# A nanobody against quinol monooxygenase YgiN

We begin with a nanobody that has no settled position on its target, the quinol monooxygenase YgiN from Gammaproteobacteria. All the structures and effects here come from computing and comparing predicted complexes, and none is measured.

Here is the target: MFIAVYEFEIKAGTEAAFRAAWLDVTKAIYQFCGSYGSRLHCSENPLIFVGYAQWPDRAQWERDHQLTDPVYLTARQKMRDCLVQSRTVYTLDVCDDYLQSVHS

And here is the starting nanobody: QVQLQESGGGLVQAGGSLRLSCAASERTVSDLTMGWYRQAPGKEREFVATIRRSGSTYYADSVKGRFTISRDNAKNTVYLQMNSLKPEDTAVYYCAASRGFEDFLYDYWGQGTQVTVSS

Here is the predicted structure of the unmutated complex.
């Protein structure tokens, strides 16, 4: 399983718009591009967010999916408008996995 | 591992044209999503244009019809042709690259080249 870790720096005052747009983007990527889903993390800096994405392999992550879904295209632009900067911080292969389900 | 070097910036009169170049090393530009960003003094960095591995291009609304992104695989270089330049286009222009398909998740950045548009 392939992991990509992203860092997002956002413009002041855009947190709500960024998080909403990010969610629409990740749902479309999950639905149409074969991702295993992702999670967005708040950090101690309120303008910095960290994304964690799971994929079958690097090739699926690297593929040009040419996604034309209108919801995705709109959300992608809204997400870009909120960003100061973003980058892929890590690309990883899972060696060993002991993540457990979280429930009461 | 990918190194990006911008060139072609400078001073130009309003209404003029300029072509920026971004030479890549260590990876073929056709294997990357490539993009241009800019940052004006006292402002945040903003998206300008992208070219995906497929050749599909996307532009910020503020530059549509005036700017064209292209690539030359033989020279391993991406270009930004800027026409009908305005004083508002004055900024440091950055080349960026990503191995993923997303055109907002860039792994590699150049040092920037200054573009100044005088009235």
């Amino acid at each position: 399983m392939f992991i990509a870790v992203y860092e997002f720096e956002i413009k002041a005052g855009t947190e709500a718009a960024f998080r909403a747009a990010w969610l629409d983007v990740t749902k479309a990527i999950y639905q149409f591009c074969g991702s295993y889903g992702s999670r967005l993390h708040c950090s101690e800096n309120p303008l910095i967010f960290v994304g964690y994405a799971q994929w079958p392999d690097r090739a699926q992550w690297e593929r040009d999916h040419q996604l034309t879904d209108p919801v995705y295209l709109t959300a992608r632009q809204k997400m870009r408008d909120c960003l100061v900067q973003s980058r892929t911080v890590y690309t990883l292969d899972v060696c060993d996995d002991y993540l457990q389900s979280v429930h009461s | 591992q990918v190194q990006l070097q911008e060139s072609g910036g400078g001073l130009v009169q309003a209404g003029g044209s300029l072509r920026l170049s971004c030479a890549a090393s260590e990876r073929t530009v056709s294997d990357l999503t490539m993009g241009w960003y800019r940052q004006a003094p006292g402002k945040e960095r903003e998206f300008v244009a992208t070219i995906r591995r497929s050749g599909s291009t996307y532009y910020a609304d503020s530059v549509k019809g005036r700017f064209t992104i292209s690539r030359d695989n033989a020279k391993n270089t991406v270009y930004l042709q800027m026409n009908s330049l305005k004083p508002e286009d004055t900024a440091v222009y950055y080349c960026a690259a990503s191995r993923g398909f997303e055109d907002f998740l860039y792994d590699y950045w150049g040092q920037g080249t200054q573009v100044t548009v005088s009235s």

Numbering runs sequentially along each chain, without an antibody scheme. Each mutant is built on, and compared with, the best design so far, which we call the working design.

## 1. D103W/F104M

D103W/F104M, in the binder's CDR3 loop, is expected to reduce affinity. An acid becomes a bulky aromatic, and a ring becomes a flexible chain. Neither version can be placed reliably, so contacts offer no explanation.

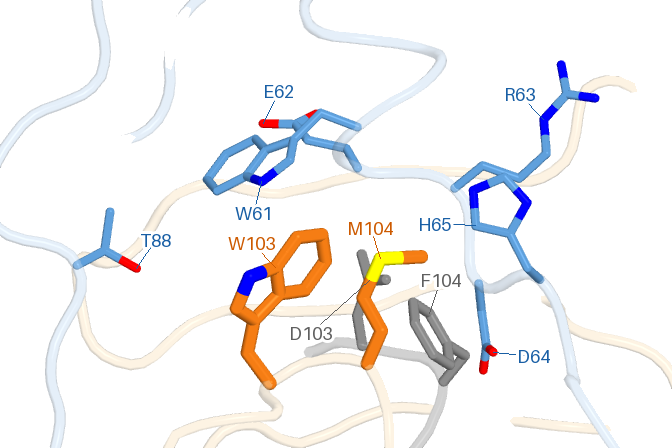
D103W/F104M near target W61, E62 and H65, with the old binder laid onto the new pose; old side chains are gray, new ones orange and target residues blue. Throughout, dashed lines are the polar contacts of just the one model drawn; the text goes by what most predictions agree on, which may be fewer bonds.

## 2. G100W

With G100W, predicted affinity hardly moves. CDR3 trades the smallest residue for the largest, yet the binder's placement stays uncertain. We keep the starting sequence.

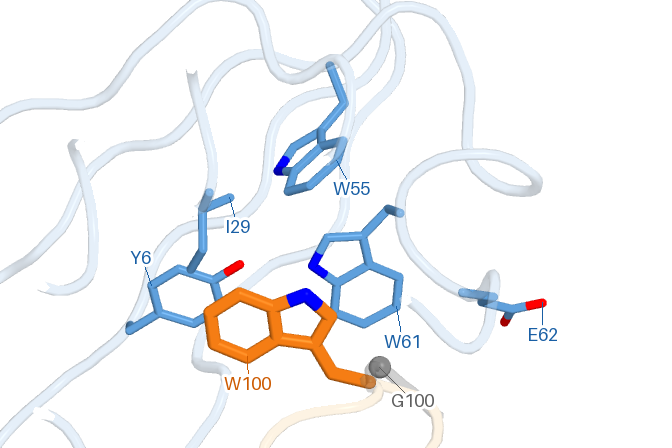
G100W near target Y6, I29, W55 and W61.

## 3. F104P/L105T

F104P/L105T is predicted to destabilize the complex. Losing two large hydrophobic side chains may leave CDR3 less surface to bury, but we have no dependable structure to check that against.

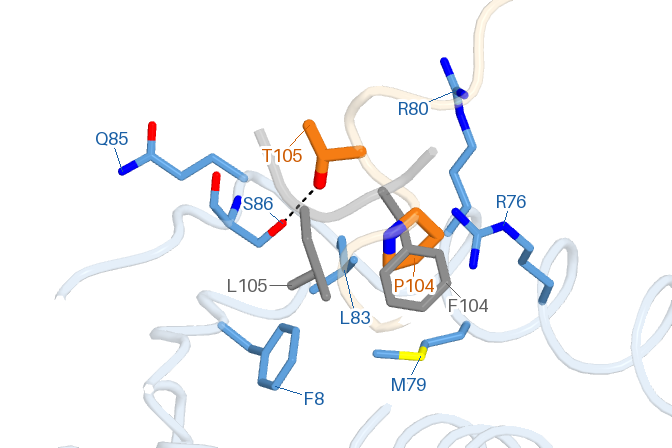
F104P/L105T with target F8, M79, L83 and S86.

## 4. L105I

L105I is expected to enhance affinity, and it becomes the working design. The binder now takes a definite position, with I105 against the target's strand residues Y6, F8, S86 and R87. Isoleucine matches leucine in size but branches closer to the backbone, so the gain probably reflects shape.

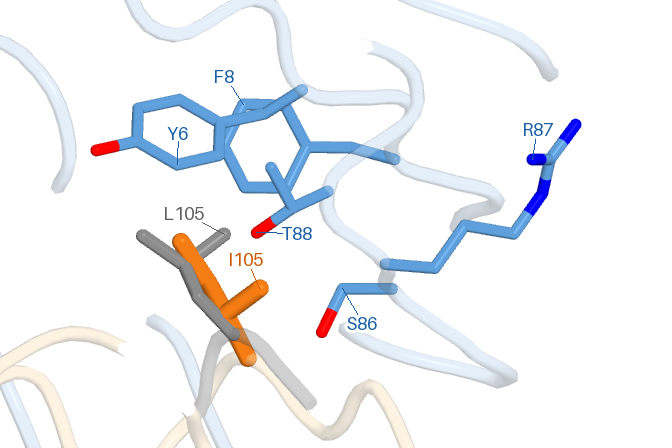
L105I beside target Y6, F8, S86 and R87.

## 5. D103Y/F104Y

Next comes D103Y/F104Y, which is predicted to destabilize the complex. Binder D103 had formed salt bridges with target R76 and R80, while F104 lay against target V25, R76, M79 and L83. The mutant no longer docks convincingly. Losing the charge pairing is a plausible cause, although both replacements arrive together.

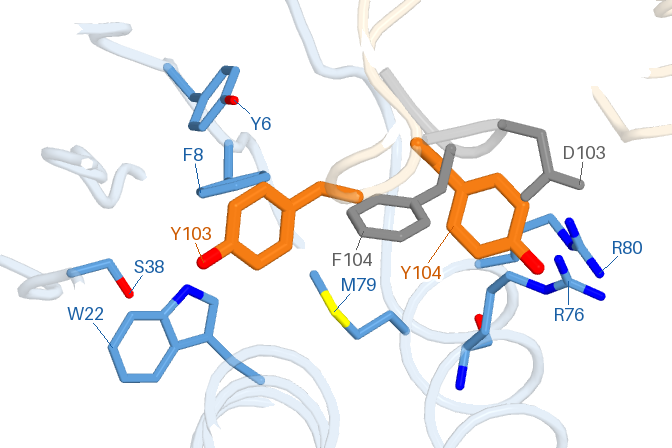
D103Y/F104Y laid onto the earlier design's pose, near target R76, M79 and R80.

## 6. R53H/I105F

We expect R53H/I105F to reduce affinity. In CDR2, R53 had touched target E62 and D64 and hydrogen-bonded to the E62 backbone, while I105 rested by target Y6 and F8. Placement becomes uncertain again. Histidine may be too short, or phenylalanine too bulky.

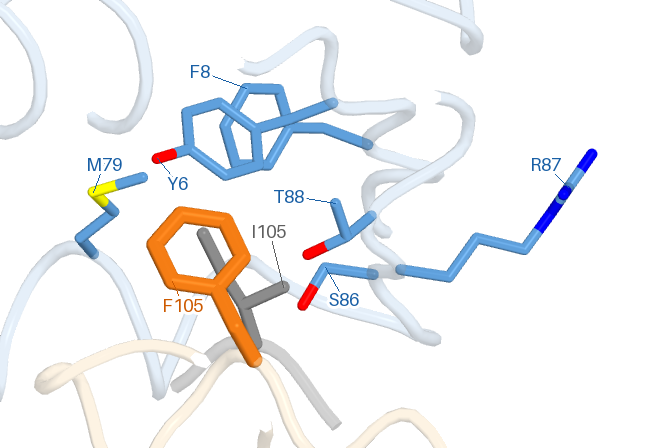
I105F among target Y6, F8, S86 and R87.

## 7. Y58D

Y58D leaves expected affinity about the same and is set aside. The CDR2 tyrosine had leaned on target R76, and aspartate forms salt bridges with both R76 and R80. However, binder R52 loses its bridge to target D64, and binder F104 leaves target L83. Gains and losses may cancel.

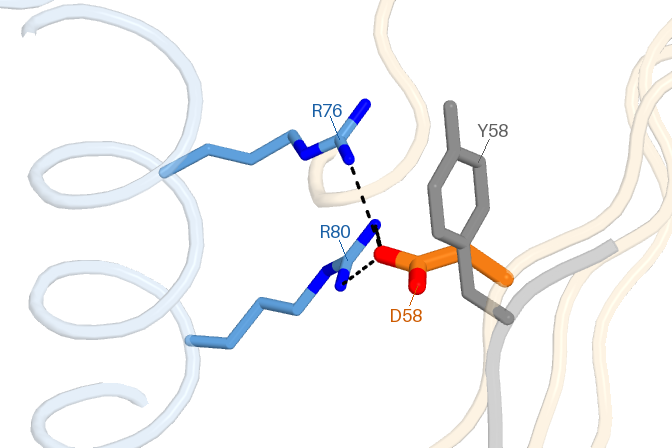
Y58D facing target R76 and R80.

## 8. R53K/F101P

R53K/F101P is predicted to stabilize the complex greatly, and we carry both replacements forward. Lysine keeps the hydrogen bond to the target's E62 backbone but sheds arginine's other contacts. In CDR3, phenylalanine had touched target I29, W55 and H65, whereas proline meets W61. Binder R99 switches from W61 to a salt bridge with target E62. Proline may stiffen the loop in a useful shape, but this pair cannot tell us which replacement matters.

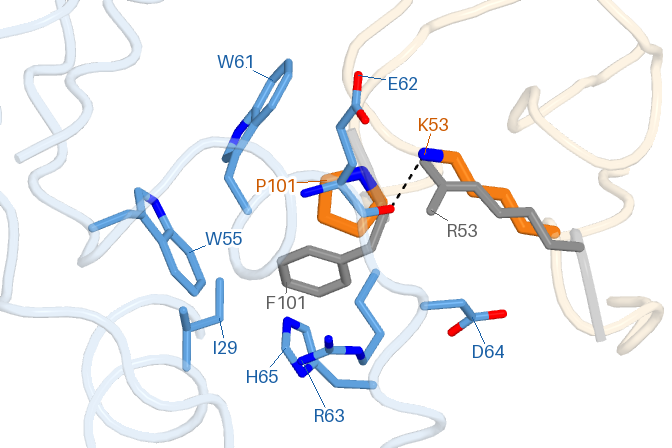
R53K/F101P with target I29, W55, W61, E62 and H65.

## 9. R27L

In CDR1, R27L is expected to reduce affinity. Arginine only grazed target E62, and leucine finds no lasting contact. Binder R99 also loses its bridge to E62, suggesting that even a peripheral residue can influence nearby charge pairing.

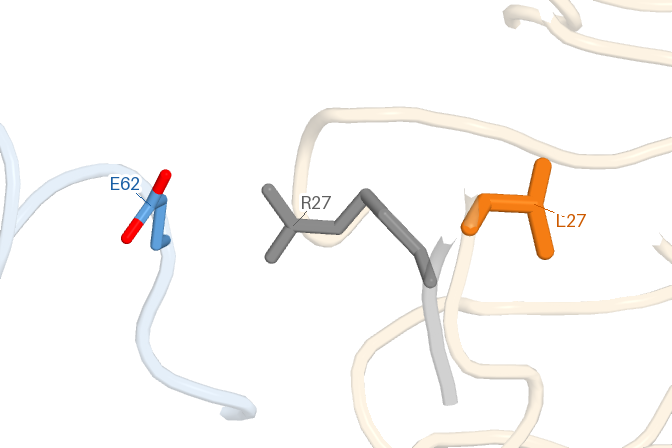
R27L near target E62.

## 10. R52S/Y106V

R52S/Y106V is predicted to stabilize the complex and joins the working design. Binder R52 had paired with target D64 but sat near the positive target R76. Serine just brushes D64 and may relieve that repulsion. Valine only skims target S86 and R87, losing tyrosine's backbone hydrogen bond to S86. Elsewhere, binder R27 takes over from R99 in pairing with target E62, and P101 gains target I29. Neither replacement can claim the credit alone.

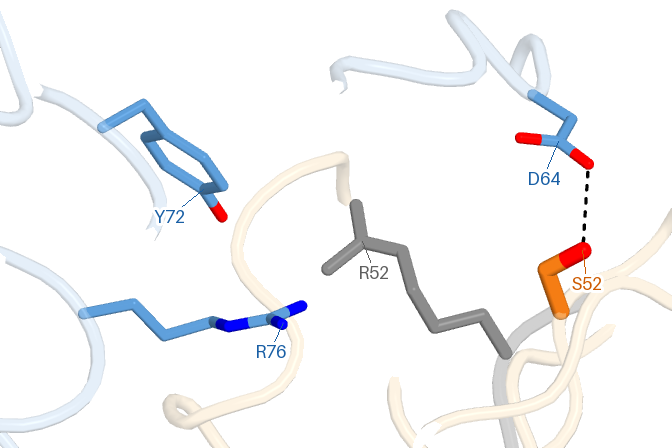
R52S with target D64, Y72 and R76.

## 11. G100L/P101H

G100L/P101H is expected to reduce affinity sharply. Glycine had scarcely reached target W61, and leucine presses against both Y6 and W61. Histidine gives up proline's contacts with target I29, W55 and W61 for D64, H65 and a hydrogen bond to the R63 backbone. The new contacts do not explain so large a loss, though two bigger residues might strain the loop.

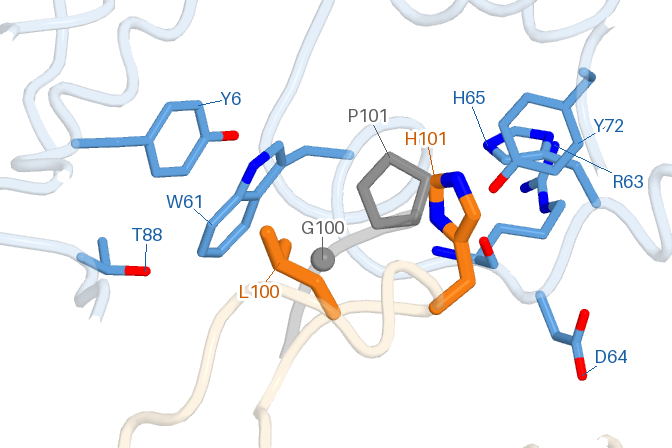
G100L/P101H near target Y6, W61, R63, D64 and H65.

## 12. P101F/F104Y

Predicted stability is essentially unchanged by P101F/F104Y, so the working design stands. F101 keeps target I29 and exchanges W55 and W61 for H65. Y104 preserves phenylalanine's contacts with target V25, R76, M79 and L83, plus its backbone bond to S86. Tyrosine seems tolerable here, which casts suspicion on D103Y in mutant 5.

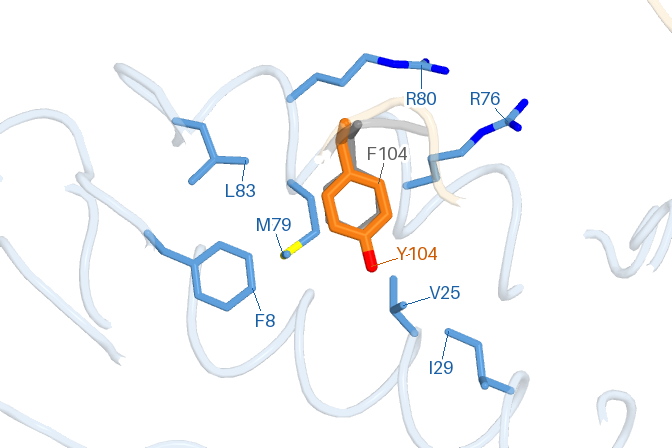
F104Y among target V25, R76, M79 and L83.

## 13. S54A/G100S

S54A/G100S has little effect on expected affinity and is not kept. Alanine loses serine's side-chain hydrogen bond to target D64, retains the backbone one and touches target Q66. S100 sits more closely on target W61, while P101 shifts from hydrophobic partners to target E62, D64 and H65. This region apparently accepts more than one arrangement.

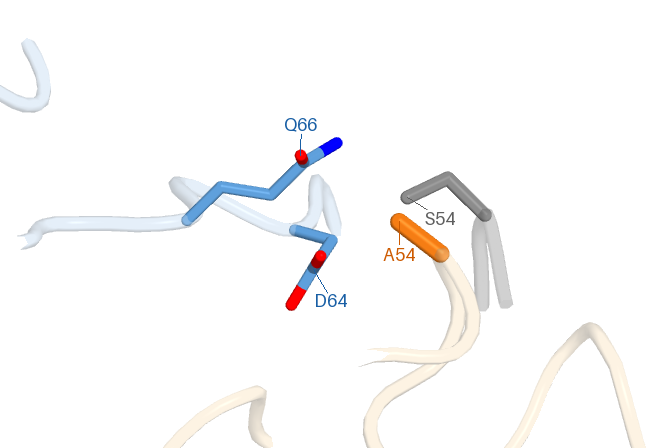
S54A beside target D64 and Q66.

## 14. Y58D

Y58D, made on the current working design, is expected to enhance affinity, and we keep it. Again, tyrosine's contact with target R76 gives way to salt bridges with R76 and R80. Binder E102 gains a hydrogen bond to target Y72, and V106 a backbone bond to target S86, although binder D103 and R27 lose bridges to target R76 and E62, respectively.

Why the difference from mutant 7? Perhaps because, with serine at binder position 52, there is no longer a salt bridge there to sacrifice. Other positions have changed too, so that remains an inference.

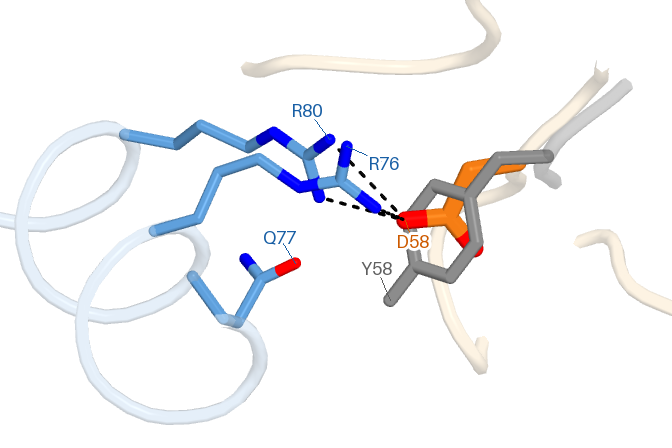
Y58D with target R76, Q77 and R80.

## 15. K53R

Restoring arginine with K53R is predicted to leave stability much as it is, so lysine stays. Both bond to the target's E62 backbone, and arginine adds packing and a salt bridge with E62 to no evident benefit. That hints that proline mattered more in mutant 8, albeit in a different background.

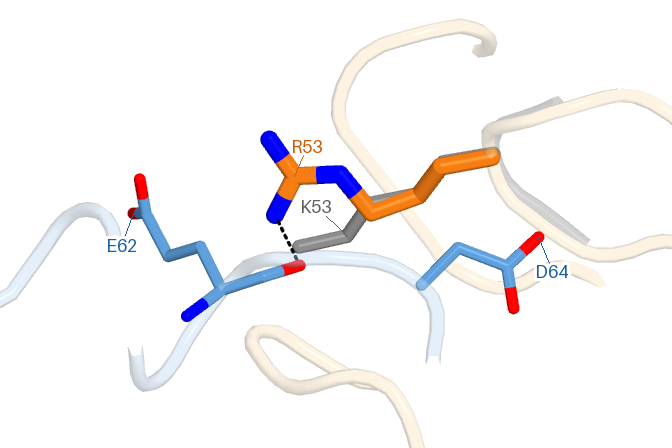
K53R next to target E62 and D64.

## 16. P101F/V106Y

The double reversion P101F/V106Y is predicted to destabilize the complex. Proline by now only skims target W61 and R63 through H65, whereas phenylalanine lies against I29, W55 and H65. But Y106 loses valine's backbone bond to target S86, and binder E102 and E44 lose their links to target Y72 and K11, respectively. The two rings may shift the binder enough to outweigh the added packing.

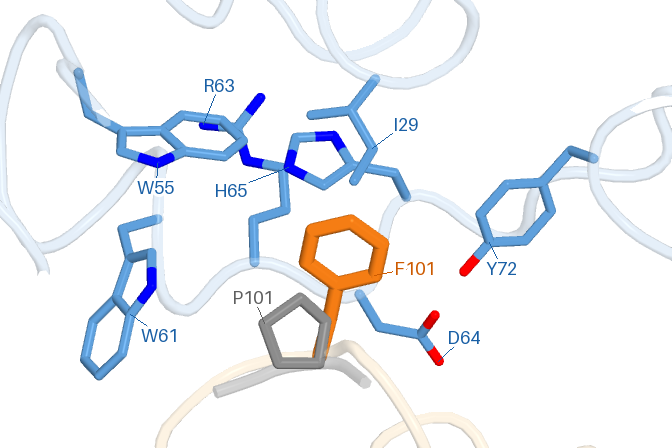
P101F near target I29, W55, W61 and H65.

## 17. S54K/R99K

Expected affinity holds steady with S54K/R99K, and we do not adopt it. K54 keeps its backbone bond to target D64 and rests against D64 and Q66, without serine's side-chain hydrogen bonds. K99 trades arginine's bond to the target's T88 backbone for contact with target W61. Those particular bonds appear replaceable.

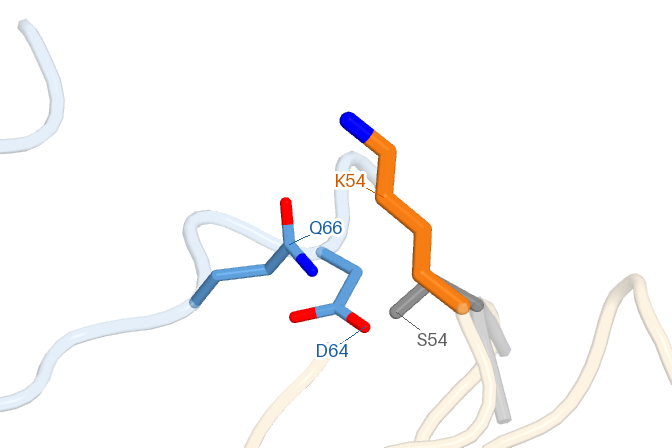
S54K beside target D64 and Q66.

## What this target wants

The best design overall is mutant 14, which carries R52S/R53K/Y58D/F101P/L105I/Y106V. Its interface is confidently modelled, and its predicted affinity is far above that of the start.

Here is its sequence: QVQLQESGGGLVQAGGSLRLSCAASERTVSDLTMGWYRQAPGKEREFVATISKSGSTDYADSVKGRFTISRDNAKNTVYLQMNSLKPEDTAVYYCAASRGPEDFIVDYWGQGTQVTVSS

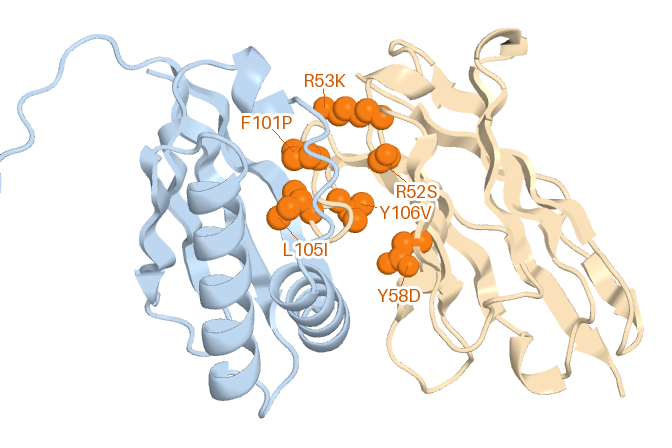
The whole final complex, with the target pale blue, the binder pale orange and side chains that differ from the start as orange spheres.

The predictions favor a hydrophobic center in CDR3. An aromatic ring at 104 lies against target R76, M79, R80 and L83, and isoleucine at 105 fits against target Y6, F8 and R87. Hydrogen bonds surround this center, from the backbones of 104 and 106 to target S86, from R99 and D107 to target T88, and from E102 to target Y72.

They also favor acids facing the target's positive charges: binder D58 pairs with R76 and R80, D103 with R80, and framework E44 with K11. In CDR2, a small polar residue at 52 and lysine or arginine at 53 suit target D64 and E62, while position 54 appears tolerant. Proline at 101 and valine at 106 are favored in combination, though neither is tested alone.

The predictions argue against removing binder R27, placing bulky residues at both 100 and 101, and probably against replacing D103 with an aromatic. They also caution us that an added salt bridge need not help, and that a replacement with no effect in one background may be useful in another.